# Substitutions in a minibinder against Thioredoxin-like protein 4B

The target is Thioredoxin-like protein 4B from Mesangiospermae.

Target sequence: MSSYLLPTLSRKREVDGIIRDTVDKVLVLRFGRCSDAACLQLDDILSKSSREISKFATIALVDIDAEEIQVYVNYFDITLIPSTIFFFNAHHMKMDSGTADHTKWIGSFHSKQDFIDVVEVQNVFSFRYTSIWKIYCPIILEIIGK

Starting binder, 64 residues: SLSAYERMIIAAKKQDRLLKKLMKALAKAQKDLNSPKKRKRLAKALDKAKAHGAKNGFVPPEFQ

In silico complex, binder last:
């Protein structure tokens, strides 16, 4: 059985490192507090999902009260917790269903399956359809010509 | 009253249709490289797929 214990990051270097080092997987960073009831509710879903999605996603918790994390709190304009931010290959992924600026998911998910479905969709379009963007987009641009 | 999950699934289905249309437009333009009309249609299909995908997190950021 995989552990349900998710890593909690409190240092800027740890967050920078996991963003840099998570390759060809969706990275899920939940910003919040372990003492917050809404965060605990979400963390239950995340913990139960972790083993099931481990082949295509990595999940970590980020302690927003840590001094070194404030640069990220300010950068992502984190004003409500829990806030969940998604990355793929070190790039911040936007999502229409999160906030008005599409930068983060506020609050929990309805169920474990809804969370897994969101991550699976992001993985499919980021990983499996990469050939459309890497191989075919340059070909298309050449044909359009200018 | 659609849930966030339902909106994501609808957006994913639309993105799949846009990508299919893009590949069809590419195939048509490749068969007739001298057609300005087919190049314009291909450009439009690309713009639509990129815009919708970028908005919904379906396009890797390096391709936006």
């Amino acid at each position: 059985m995989s552990s349900y214990l998710l890593p909690t990051l409190s240092r800027k270097r740890e967050v920078d490192g996991i963003i840099r080092d998570t390759v060809d997987k969706v990275l899920v960073l939940r910003f919040g507090r372990c003492s917050d009831a809404a965060c605990l509710q979400l963390d239950d879903i995340l913990s139960k999902s972790s083993r099931e999605i481990s082949k295509f996603a990595t999940i970590a918790l980020v302690d927003i009260d840590a001094e070194e994390i404030q640069v990220y709190v300010n950068y992502f304009d984190i004003t409500l917790i829990p806030s969940t931010i998604f990355f793929f290959n070190a790039h911040h992924m936007k999502m229409d269903s999160g906030t008005a600026d599409h930068t983060k998911w506020i609050g929990s998910f309805h169920s474990k399956q809804d969370f897994i479905d969101v991550v699976e969709v992001q993985n499919v379009f980021s990983f499996r359809y990469t050939s459309i963007w890497k191989i075919y987009c340059p070909i298309i641009l050449e044909i359009i010509g200018k | 009253s659609l849930s966030a999950y339902e909106r994501m699934i609808i957006a994913a289905k639309k993105q799949d249709r846009l990508l299919k249309k893009l590949m069809k437009a590419l195939a048509k333009a490749q068969k007739d490289l001298n057609s300005p009309k087919k190049r314009k249609r291909l450009a439009k299909a690309l713009d639509k797929a990129k815009a919708h995908g970028a908005k919904n997190g379906f396009v890797p950021p390096e391709f936006q």

All structures here, and every call on which way binding changes, come from computation and have not been checked by measurement.

## 1. L46W/P61T

Carrying L46W/P61T, the complex is predicted to be less stable than with the starting design, our first parent. In that parent, L46 on the binder's second helix rests against target I140, and loop residue P61 meets target H91. The variant has no reliable pose, so its new contacts are unknown. Tryptophan may be too bulky, or threonine may loosen a loop that proline held in shape, but the pair cannot tell us which.

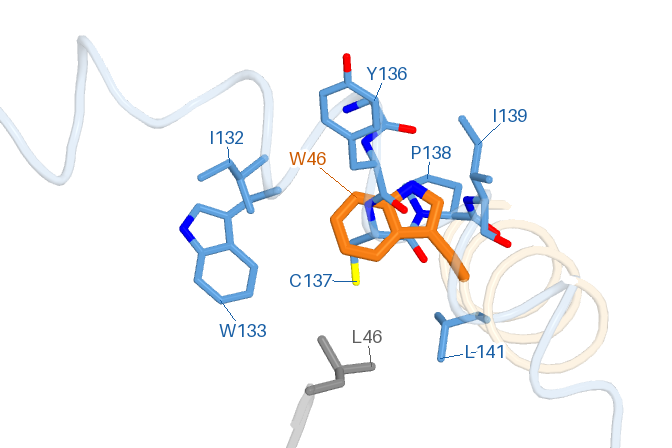
L46W laid onto the parent's pose near target W133, C137 and L141, with the old side chain gray, the new one orange and target residues blue. Here and below, any dashes link polar atoms that lie close in one sampled model; the description keeps to bonds found in a majority of the models.

## 2. L22Y/L33E

The L22Y/L33E variant gives a predicted loss of affinity. Both binder leucines lie against target isoleucines: L22, on the first helix, against I140, and L33, in the loop between the helices, against I143. No dependable placement emerges for the variant. A large polar ring and a negative charge are both plausible misfits on such a greasy surface, though neither is tested alone.

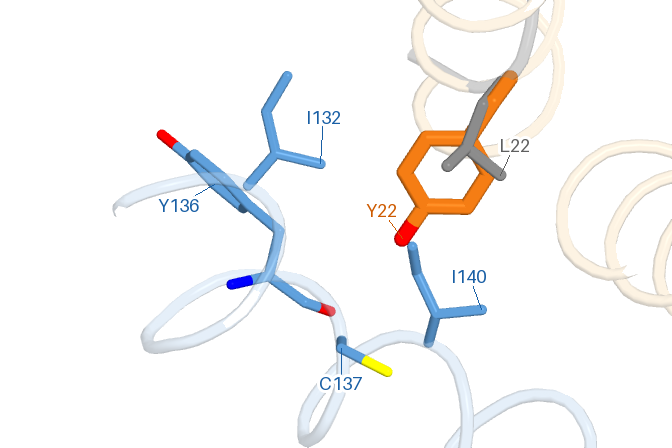
L22Y overlaid on the parent's pose, with target I132, Y136, C137 and I140.

## 3. L42Y

For L42Y, the computed result is a loss of binding relative to the parent. L42, on the binder's second helix, nestles among target I140, I143 and I144, and with tyrosine there the binder cannot be placed with confidence. This is a single substitution, so the effect belongs to position 42. My reading is that a compact aliphatic side chain fits between those isoleucines better than a long, flat ring tipped with a hydroxyl.

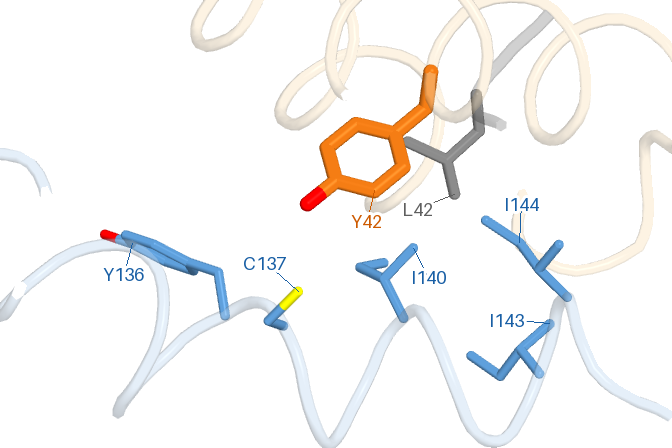
L42Y beside target Y136, C137, I140, I143 and I144.

## 4. L19K/F58V

Swap in L19K/F58V and the binder is predicted to end up weaker. L19 on its first helix contacts target Y129 and I132, while F58 in its C-terminal loop covers target V121 and F125. The variant's pose is too uncertain to read. Lysine brings charge to a largely nonpolar contact and valine gives up the reach of an aromatic ring, so either could be responsible.

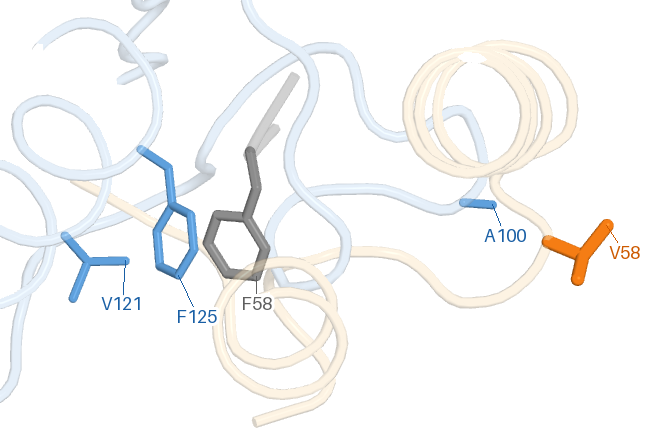
F58V superimposed on the parent's pose, with target A100, V121 and F125.

## 5. L19H

With L19H, the modelled complex appears about as stable as the parent's. The binder's histidine sits against target Y129 and I132, just as the leucine does. The site apparently tolerates some polarity, perhaps because a mostly uncharged ring can still lie against tyrosine. With no predicted advantage, L19 stays.

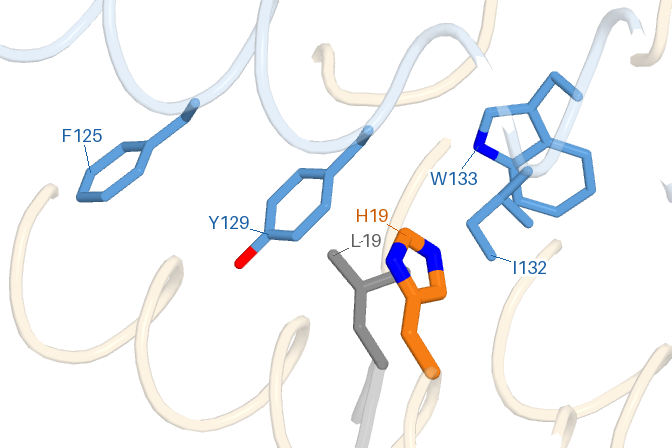
L19H among target F125, Y129, I132 and W133.

## 6. L46G

L46G comes out with lower predicted affinity. Glycine removes the side chain that the binder presents to target I140, and the variant has no trustworthy pose. Glycine is also a poor helix former, so the cost could come from an empty space at the interface, a floppier second helix, or both.

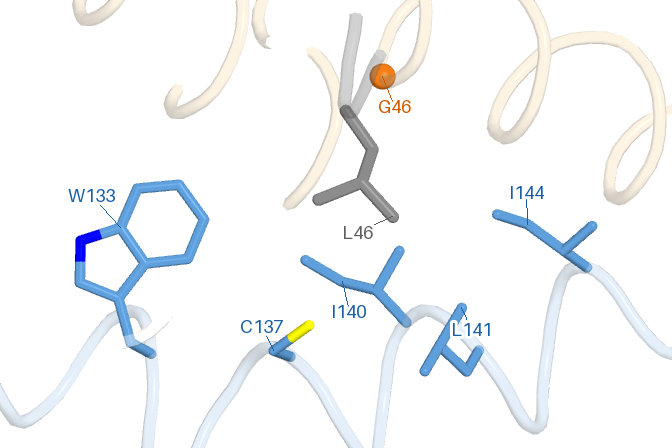
L46G placed on the parent's pose, with target W133, C137, I140, L141 and I144.

## 7. Q15I

Computed binding for Q15I is roughly on a par with the parent. Q15, on the binder's first helix, touches target F125, whereas isoleucine leans on target Y129. Elsewhere, binder R39 loses touch with target I144. This looks like trading one aromatic partner for another without net benefit, and the parent is unchanged.

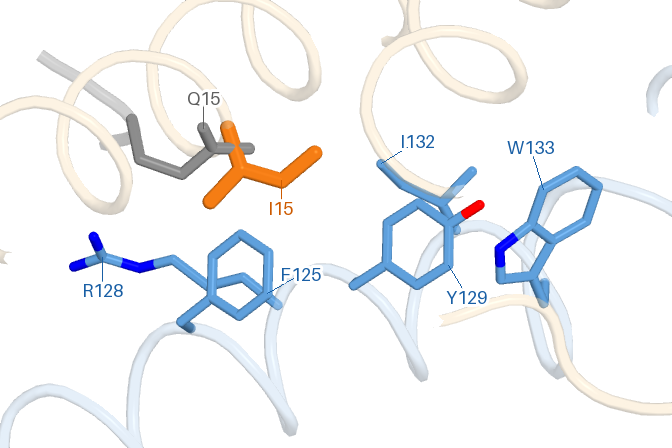
Q15I next to target F125, R128, Y129, I132 and W133.

## 8. A49K/A54V

Introduce A49K/A54V and you get a weaker predicted binder. Both positions are on the binder's second helix, where A49 only grazes target W133 and A54 has no consistent target contact. The variant cannot be positioned reliably, and such sparse contacts do little to explain why. Larger side chains might crowd the interface or disturb the binder's own fold.

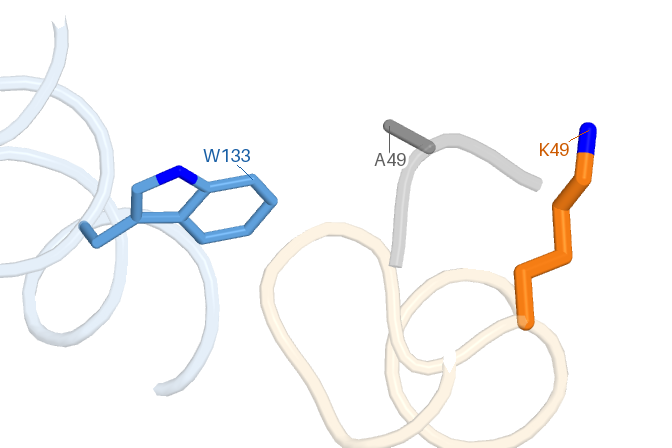
A49K laid onto the parent's pose beside target W133.

## 9. F58V/P60T

The complex carrying F58V/P60T is computed to be less stable than the parent's. In the binder's C-terminal loop, F58 lies over target V121 and F125, and P60 sits against target W133. There is no convincing pose once both rings are gone. Both variants containing F58V have now lost predicted affinity, which suggests the phenylalanine matters, but each includes a second substitution.

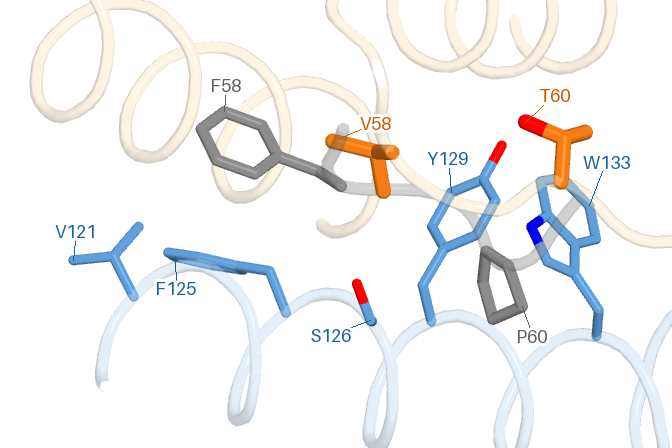
F58V/P60T with target V121, F125, S126, Y129 and W133.

## 10. Q30I/L42Y

Q30I/L42Y leads to a predicted drop in affinity. Q30, on the binder's first helix, just brushes target I139 and I143, while L42 is tucked against target I140, I143 and I144. The variant's placement is again uncertain. Since L42Y is unfavorable by itself, we learn only that a more hydrophobic residue at 30 does not rescue it.

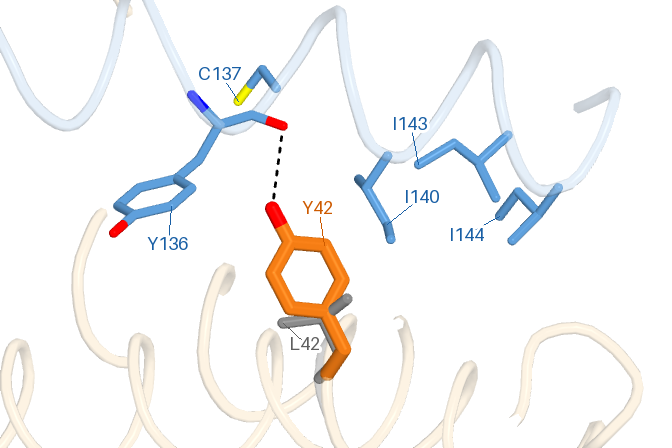
The L42Y substitution with target Y136, C137, I140, I143 and I144.

## 11. Q15M

For Q15M, the computed result is a gain in binding over the parent. The binder's side chain moves from target F125 to Y129. Near the binder's N-terminus, A4 picks up target F109, Y5 picks up V121, and R7 picks up S97. In exchange, binder M8, L26 and R39 lose target V118, Y136 and I144, respectively.

Isoleucine also reaches Y129 without a predicted gain, so that contact alone is not the explanation. Methionine is unbranched and flexible, and may let the helix settle more comfortably. Q15M becomes the parent.

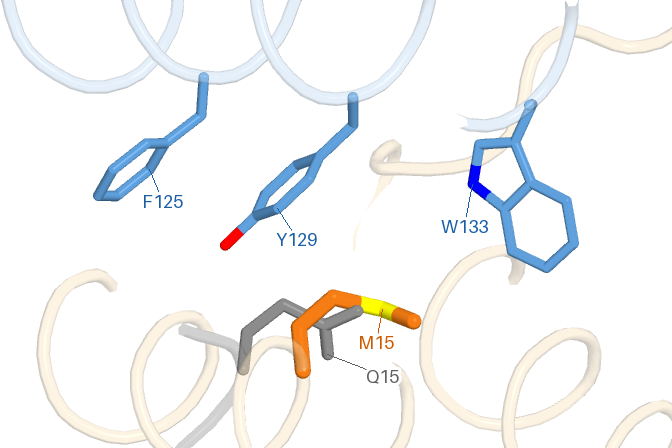
Q15M alongside target F125, Y129 and W133.

## 12. L46V

Put L46V into this parent and the binder is expected to be weaker. Binder L46 now spans target W133, I140 and I144, but valine keeps only W133. The pose shifts too: the new contacts of binder A4, Y5 and R7 disappear, while A4, M8 and A12 return to target S97, V118 and V121, respectively. Together with the glycine result, this suggests that position 46 needs enough length to reach the target's isoleucines.

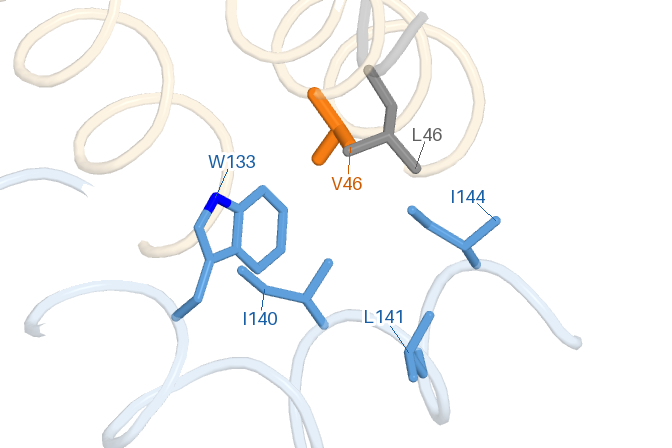
L46V facing target W133, I140, L141 and I144.

## 13. A12Q/L46F

Carrying A12Q/L46F, the complex is predicted to be more stable than the parent's. Binder F46 keeps the leucine's partners, target W133, I140 and I144, and adds C137 and L141. On the binder's first helix, A12 touches target F125 and hydrogen bonds to Y129 through its backbone. Q12 retains F125, lies against Y129 and also hydrogen bonds to it.

Elsewhere, binder M8 gains target V118 and F125, and binder L26 regains target Y136. Binder I9 loses target V121, and binder L19 and K50 lose target W133.

Phenylalanine plausibly fills a hydrophobic hollow, and glutamine suits a tyrosine that offers both a ring and a hydroxyl, but the credit cannot be divided. The earlier tryptophan variant, despite its accompanying P61T, cautions against assuming that bigger is always better at 46. Both substitutions carry forward.

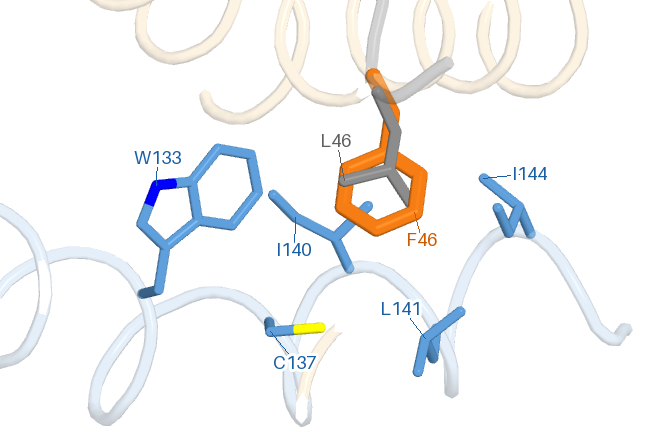
L46F surrounded by target W133, C137, I140, L141 and I144.

## 14. P60D

P60D gives a large predicted loss of affinity. Binder P60 sits against target T130 and W133, whereas aspartate makes no lasting contact. The backbone hydrogen bond from binder F58 to target W133 goes as well. Proline probably does double duty, offering a nonpolar ring to the tryptophan and holding the neighboring backbone in position. A small charged side chain is poorly suited to either job.

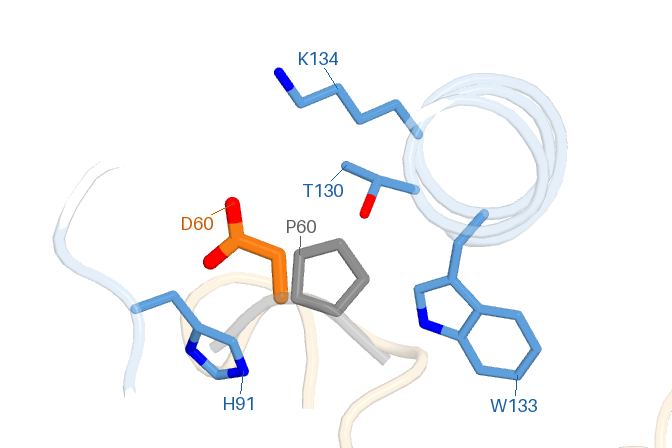
P60D near target H91, T130, W133 and K134.

## 15. R7K

Computed binding for R7K falls below the parent's. R7, on the binder's first helix, forms a salt bridge with target D96 and also contacts S97, G98 and W105. Lysine still touches D96 but loses the salt bridge and the other partners, and binder M8 loses target F125. The charge is the same, so the difference likely lies in arginine's reach and broad, flat guanidinium group.

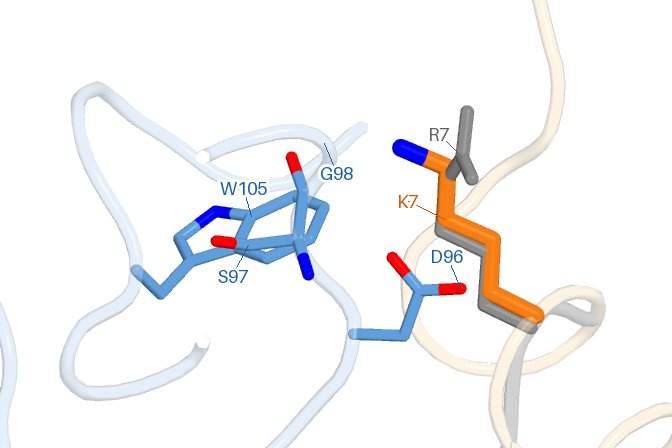
R7K with target D96, S97, G98 and W105.

## 16. F63Y

Swap in F63Y and the binder is predicted to be much stronger. Near the end of the binder's C-terminal loop, tyrosine contacts the same target residues as phenylalanine: W133, K134 and C137. The only addition is that binder L19 regains target W133. The hydroxyl may suit a partly exposed site, but no new hydrogen bond is evident, and the contacts do not account for a change this large. F63Y joins the parent.

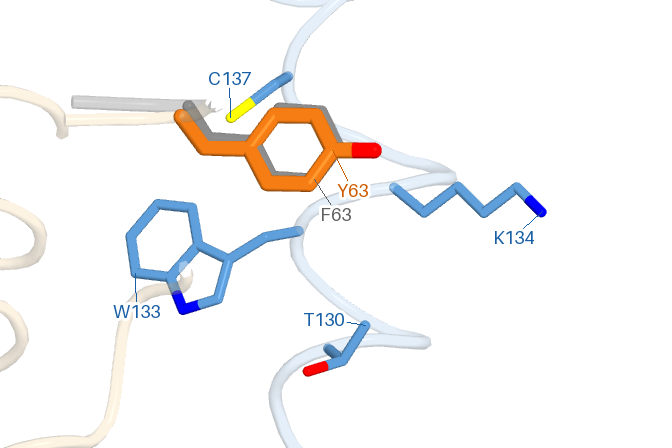
F63Y against target T130, W133, K134 and C137.

## 17. Y5R/L33F

With Y5R/L33F, the modelled complex is far less stable than the parent's. Binder Y5 covers target D117, V118 and V121 and makes a backbone hydrogen bond to D114. Arginine keeps only D117, now with a salt bridge. Nearby, binder S1 loses its backbone hydrogen bond to target H110, and binder S3 loses its H110 contact and its hydrogen bond to target D114. Between the helices, binder F33 fails to hold the contact L33 makes with target I143.

The new salt bridge apparently cannot offset these losses, though we cannot say which substitution costs more.

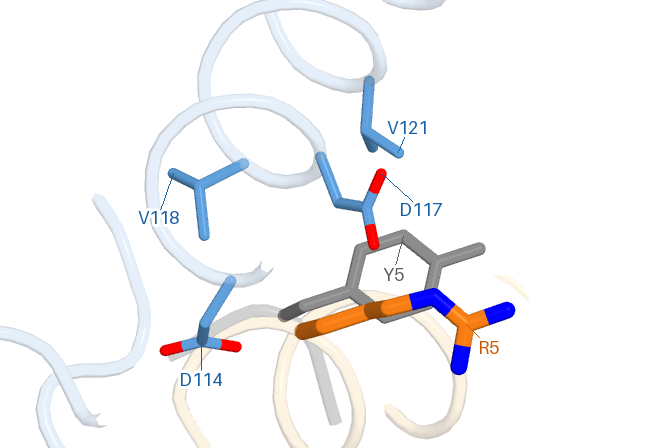
Y5R beside target D114, D117, V118 and V121.

## 18. L2E/G57M

L2E/G57M shows a steep drop in predicted affinity. Binder L2 only skims target H110, and glutamate has no stable contact. In the binder's C-terminal loop, M57 keeps the glycine's backbone-to-backbone hydrogen bond with target K94 and adds contacts with F125, S126 and Y129. Binder F58 gains target H91 and M93. However, binder Q12 loses both its packing and its hydrogen bond with target Y129, and binder L19 loses target W133.

Methionine may be intruding where the first helix meets the target, so that its new contacts displace useful ones. A contribution from L2E cannot be excluded.

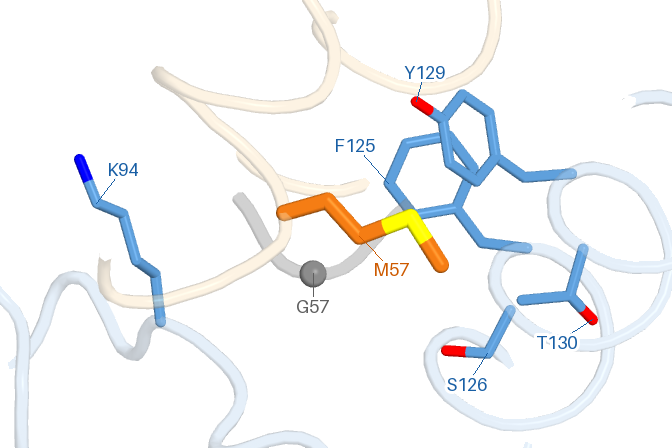
G57M with target K94, F125, S126, Y129 and T130.

## The best design and what the target wants

The best design is variant 16, which carries A12Q/Q15M/L46F/F63Y. It is predicted to bind far better than the starting design, and its interface is modelled with confidence.

Final sequence: SLSAYERMIIAQKKMDRLLKKLMKALAKAQKDLNSPKKRKRLAKAFDKAKAHGAKNGFVPPEYQ

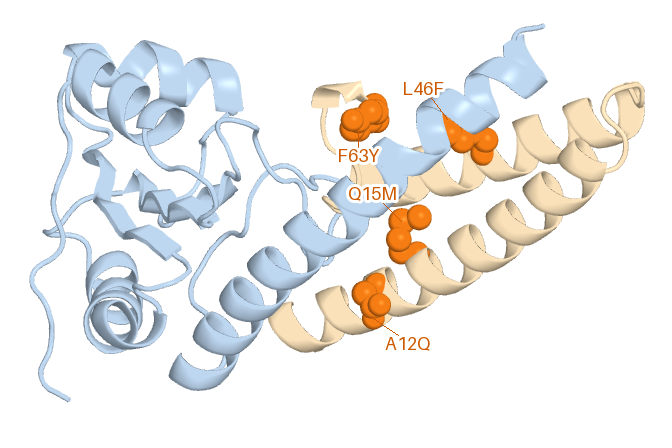
The whole final complex, with the target pale blue, the binder pale orange and the side chains that differ from the start as orange spheres.

The predictions favor a binder that covers the target's hydrophobic helical surface from V118 to I144. At the I140, I143 and I144 end, they favor leucines at binder positions 22, 26, 33 and 42, with the clearest evidence at 42. Position 46 appears to need a substantial nonpolar side chain, and the best design has phenylalanine there.

Around target F125, Y129 and W133, the favored binder residues are methionine at 15, proline at 60 and tyrosine at 63, each supported by a single substitution. Q12 and F58 also contact this region, though they were only varied in pairs. Position 19 accepts leucine or histidine.

At the binder's N-terminal end, the predictions favor arginine at 7 for target D96. The best design also keeps Y5 and M8 against target V118 and V121, with hydrogen bonds from S1 and S3 to target H110 and D114, respectively.

The computed results argue against shrinking position 46, or placing tyrosine at 42, aspartate at 60 or lysine at 7. Less directly, they discourage bulk at 57 and trading away nonpolar contact at 5 for a salt bridge.